Engineer: The target is a DinB-like domain-containing protein from Paenibacillus.

Target sequence: MESSLIFDQLAFARKNTLRILEGLTESDATRIPENFRNHILWHAGHIYLVQERFAFMLHGFDAQLPESFMTLFAAGTTPLTWTETPPSMSEVIDRLGQQQQRIQTALADKFADKALSPYTTSSGFRLETIGEFLNFTLYHEGMHISTIKHYKMLLNL

Starting minibinder: MTREQLLIYFAPEPNAEAEEKGLASVTYTEEDDKAAAAALQAFADEFGITVGEVYVAIRRALRSGELSVEDLSLESIREFLRNR

Analyst: All structures and binding outcomes here are computed, not measured.

Engineer: What happens with glutamine in place of the binder's Tyr28 and histidine in place of Val51?

Analyst: Tyr28, in a loop, rests against target Tyr119 and pairs backbones with Thr120; Val51, in helix 4, touches target Thr71. Predicted binding is far weaker, with no reliable placement of the binder. Either substitution could be responsible.

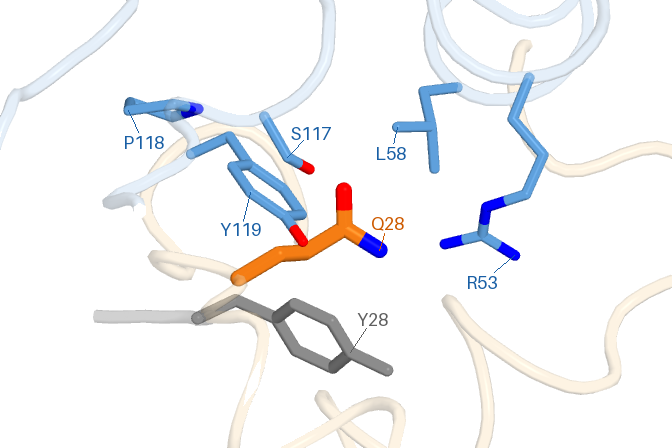
Glutamine in place of Tyr28 near target Pro118 and Tyr119, with the old side chain gray, the new orange and target residues blue. Here and below, any dashes link polar atoms that lie close in one sampled model; a bond that most other predictions lack is treated as absent in the text.

Engineer: And phenylalanine in place of both Ile8 and Tyr28?

Analyst: Ile8, in helix 1, grazes target Arg53, Leu58 and Ser117, while Tyr28 meets target Tyr119. The modelled interaction gets much weaker, leaving the pose uncertain. Extra bulk at 8 or the missing hydroxyl at 28 may matter.

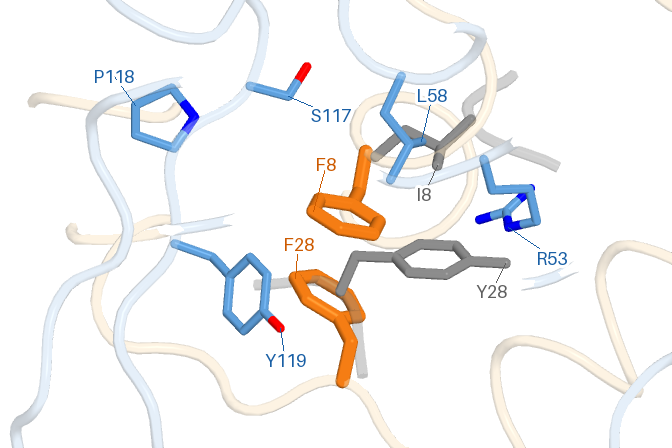
Phenylalanine in place of Ile8 and Tyr28, with target Arg53, Leu58 and Tyr119.

Engineer: What about alanine in place of Arg59?

Analyst: Arg59, in helix 4, forms a salt bridge with target Glu67. Alanine is predicted to destabilize the complex severely. No dependable pose emerges, suggesting that this charge pair anchors the binder.

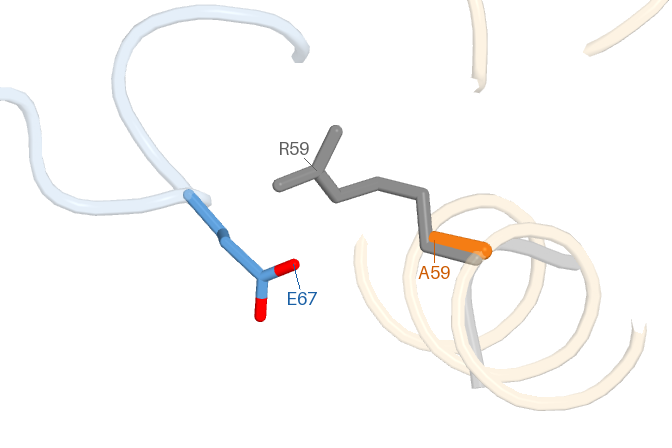
Alanine in place of Arg59, overlaid on the earlier pose beside target Glu67.

Engineer: Aspartate in place of both Val26 and Thr27?

Analyst: Both loop residues brush target Arg126, and Thr27 also skims target Thr120. By the model, this variant is far less likely to bind, and its position is unclear. Adjacent negative charges might disturb the loop.

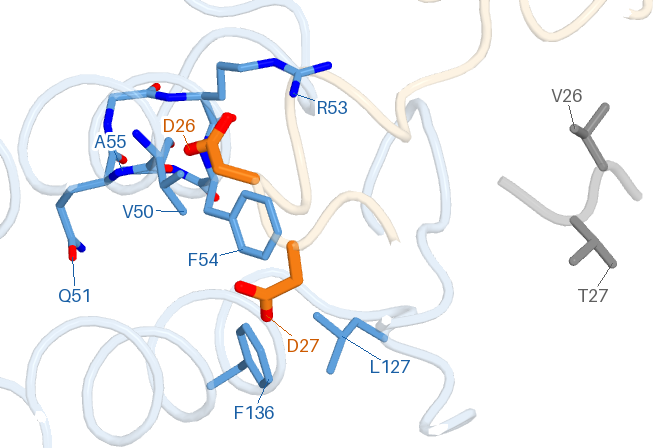
Aspartate in place of Val26 and Thr27, overlaid on the earlier pose with target Arg53, Phe54 and Leu127.

Engineer: How about glutamine in place of Val51 and threonine in place of Val56?

Analyst: In helix 4, Val51 contacts target Thr71 and Val56 just reaches target Glu67. The modelled interaction gets stronger, making this the best design so far. Gln51 keeps that contact and hydrogen-bonds to target Thr81's backbone and, through its own backbone, to Thr83. Thr56 bonds to target Glu67, and binder Gln41 to target Thr81. Polar groups probably suit this polar patch, though neither substitution can be credited alone.

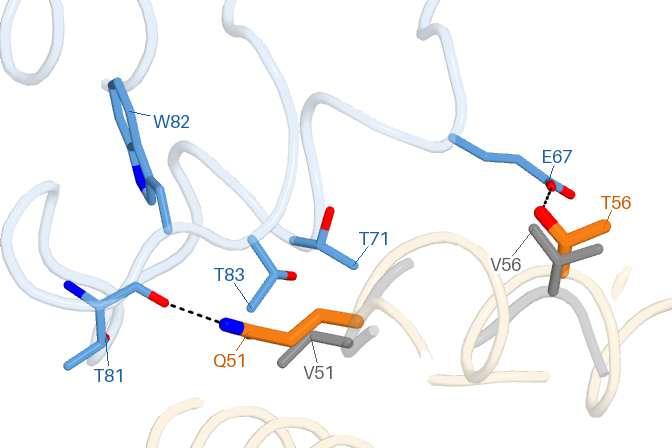
Glutamine in place of Val51 and threonine in place of Val56, with target Glu67, Thr71, Thr81 and Thr83.

Engineer: Building on that, tyrosine in place of both Ile8 and Ala24?

Analyst: Ile8 now lies against target Ser117, and loop residue Ala24 bonds through its backbone to target Arg126. The pair is predicted to be very harmful. Tyr8 contacts target Leu58 and Ser117 through Tyr119, and Tyr24 meets target Leu116, while binder Gln41 loses its hydrogen bond. These mostly richer contacts don't explain the decline.

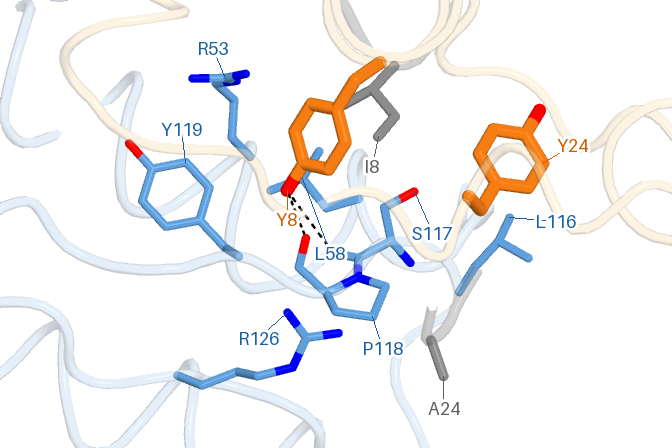
Tyrosine in place of Ile8 and Ala24, with target Leu58, Leu116, Ser117 and Arg126.

Engineer: Aspartate in place of Glu20, with lysine in place of Glu53?

Analyst: Glu20, in helix 2, has no consistent target contact; Glu53, in helix 4, grazes target Glu84. Predicted binding is weaker. The contacts are essentially unchanged and offer no explanation.

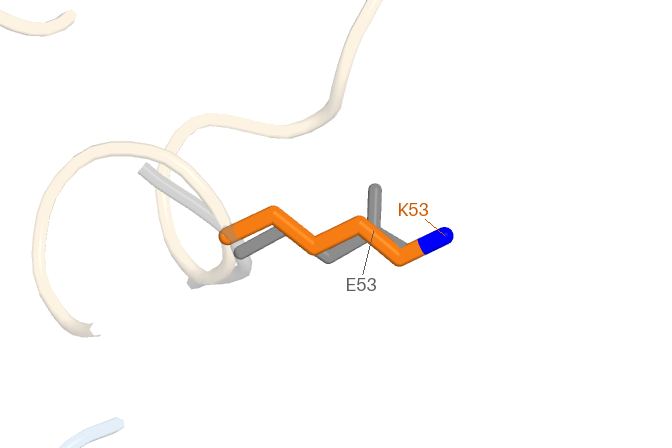
Lysine in place of Glu53, with no target residue near enough to draw.

Engineer: What of asparagine in place of Gly52 and glutamine in place of Tyr55?

Analyst: In helix 4, Gly52's backbone bonds to target Glu84, and Tyr55 covers target Glu67, Met70 and Thr71. The modelled interaction weakens sharply, without a trustworthy pose. Losing the broad aromatic surface is one plausible cause.

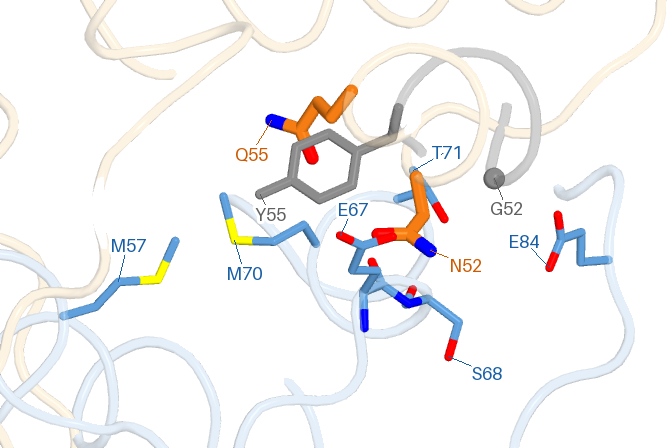
Asparagine in place of Gly52 and glutamine in place of Tyr55, overlaid on the earlier pose with target Glu67, Met70 and Glu84.

Engineer: And histidine in place of Pro14, with leucine in place of Gly52?

Analyst: Pro14, in helix 2, touches target Gly60; Gly52 has its bond to target Glu84. This pair is predicted to stabilize the complex, so both carry forward. Leu52 keeps the bond and nestles against target Glu67, Ser68 and Glu84, perhaps filling space glycine leaves empty. His14 has no lasting contact, but binder Pro12 gains target Met57 and Leu58, and binder Asn15 bonds to target Ser117, although the binder's Ile8 and Asp33 give up contacts. Either substitution may contribute.

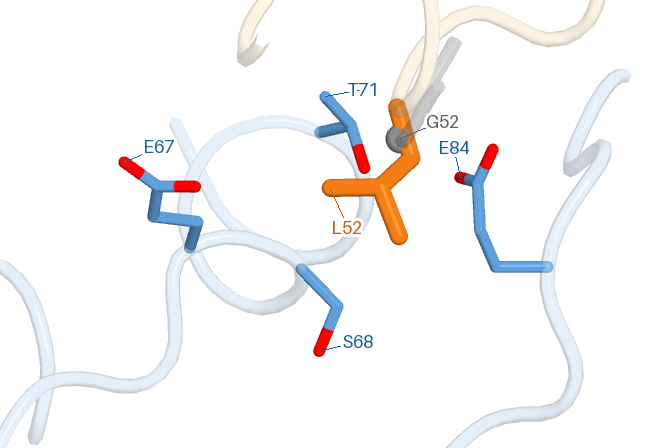
Leucine in place of Gly52, with target Glu67, Ser68 and Glu84.

Engineer: From there, leucine in place of Tyr9 and aspartate in place of Leu52?

Analyst: Tyr9, in helix 1, leans on target Met70; Leu52 sits against target Glu67, Ser68 and Glu84. Binding becomes far less likely by the model, and no clear pose remains. The glutamates may repel aspartate, and leucine may replace the tyrosine ring poorly.

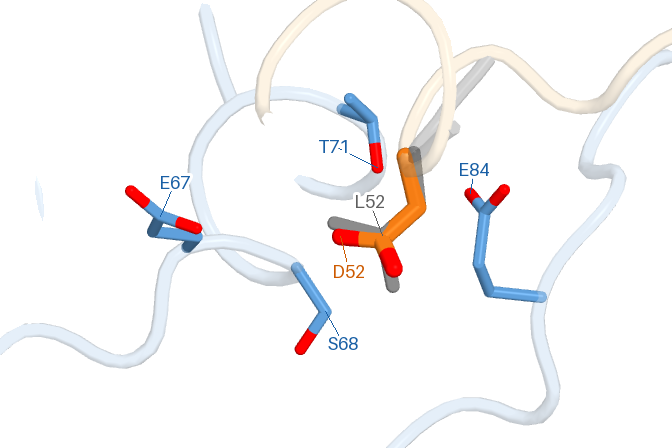
Aspartate in place of Leu52, overlaid on the earlier pose with target Glu67, Ser68 and Glu84.

Engineer: Serine in place of Thr27?

Analyst: This loop threonine lightly touches target Thr120 and Thr121. Serine is predicted to be harmless but no improvement, so it isn't kept. It makes no steady contact; binder Asp33 regains a bond to target Tyr119, while binder Thr29 leaves target Thr121. The methyl group seems dispensable.

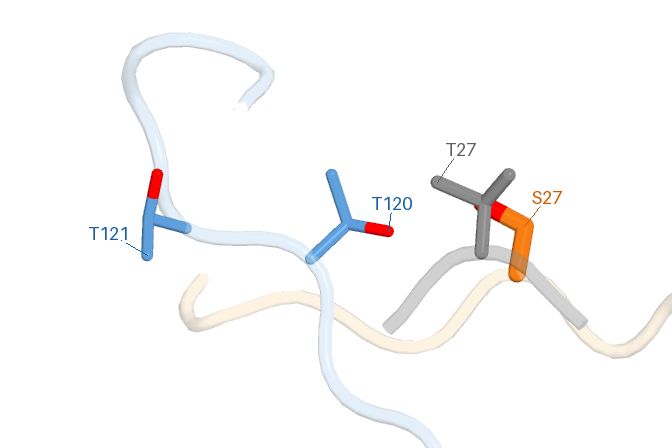
Serine in place of Thr27, with target Thr120 and Thr121.

Engineer: How about serine in place of Pro12 and isoleucine in place of Tyr55?

Analyst: Pro12, in helix 2, rests on target Met57 and Leu58, and Tyr55 on target Glu67, Met70 and Thr71. Predicted binding is much weaker, with the placement unresolved. Lost ring packing at either site could account for it.

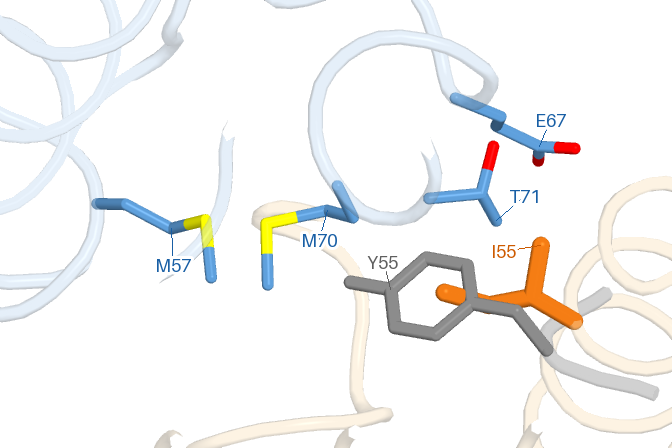
Isoleucine in place of Tyr55, with target Glu67, Met70 and Thr71.

Engineer: Leucine in place of Gln41?

Analyst: Gln41, in helix 3, hydrogen-bonds to target Thr81. Leucine is predicted to be helpful and joins the best design so far. It packs against that threonine, while binder Ile8 gains target Pro118 and binder Asp33 bonds to target Tyr119. Nonpolar contact may be worth more here than the hydrogen bond.

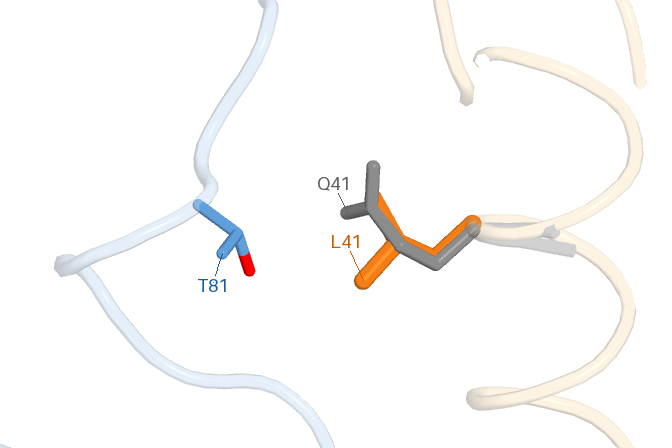
Leucine in place of Gln41, beside target Thr81.

Engineer: On that design, proline in place of Gln51?

Analyst: Gln51 touches target Thr71 and bonds to Thr81 and Thr83. The modelled interaction gets far weaker. Proline only skims target Met70 and Thr71, and the binder shifts, its Tyr9 trading target Met70 for Arg53. Proline lacks both the side-chain amide and a backbone NH, which probably undoes the hydrogen bonding.

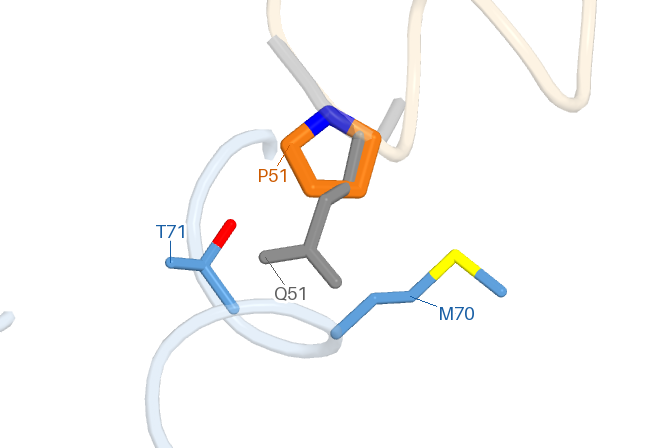
Proline in place of Gln51 near target Met70 and Thr71, with the old binder overlaid on the new pose.

Engineer: Glutamate in place of Asp33 and aspartate in place of Arg59?

Analyst: Asp33, in helix 3, forms a salt bridge with target Arg53 and bonds to Tyr119; Arg59 pairs with target Glu67. Together the substitutions are predicted to destabilize the complex. Glu33 instead touches target Ala75, and Asp59 brings a like charge near target Glu67. Losing the salt bridges probably hurts, though that doesn't explain why alanine at 59 brings a steeper drop in the starting design.

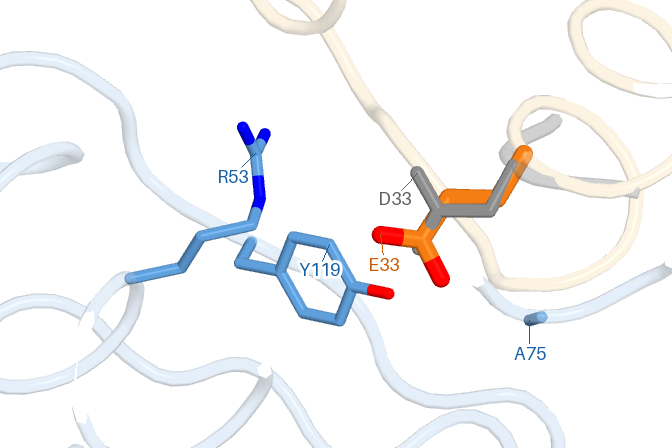
Glutamate in place of Asp33, with target Arg53, Ala75 and Tyr119.

Engineer: Which design is best overall?

Analyst: The one carrying His14, Leu41, Gln51, Leu52 and Thr56. Its predicted binding is far stronger than the starting design's, with a confidently modelled interface.

Final sequence: MTREQLLIYFAPEHNAEAEEKGLASVTYTEEDDKAAAAALLAFADEFGITQLEVYTAIRRALRSGELSVEDLSLESIREFLRNR

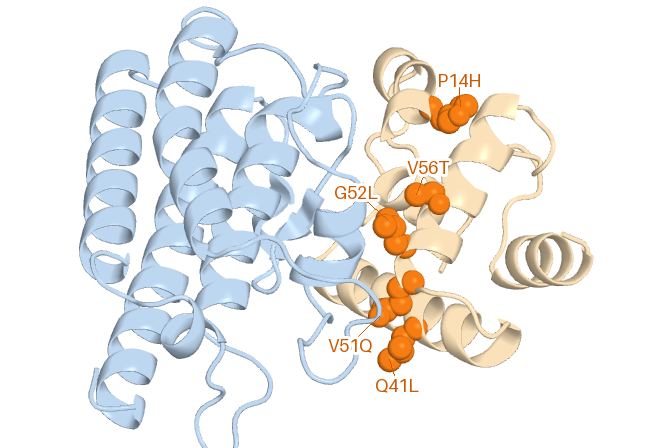
The final complex, with the target pale blue, the binder pale orange and side chains differing from the start as orange spheres.

Engineer: What does this target want from a binder?

Analyst: Single substitutions give the clearest evidence: the predictions favor arginine at 59 opposite target Glu67, and leucine at 41 against target Thr81. Paired substitutions suggest a hydrogen-bonding glutamine at 51, a nonpolar leucine at 52 and a small polar threonine at 56.

More tentatively, they favor keeping the binder's Tyr9 and Tyr55 on target Met70, its Tyr28 on target Tyr119, its Pro12 on target Met57 and Leu58, and its short, acidic Asp33 beside target Arg53. They disfavor proline at 51 and, less certainly, aromatic bulk at 8, adjacent aspartates at 26 and 27, and negative charges facing target Glu67 or Glu84.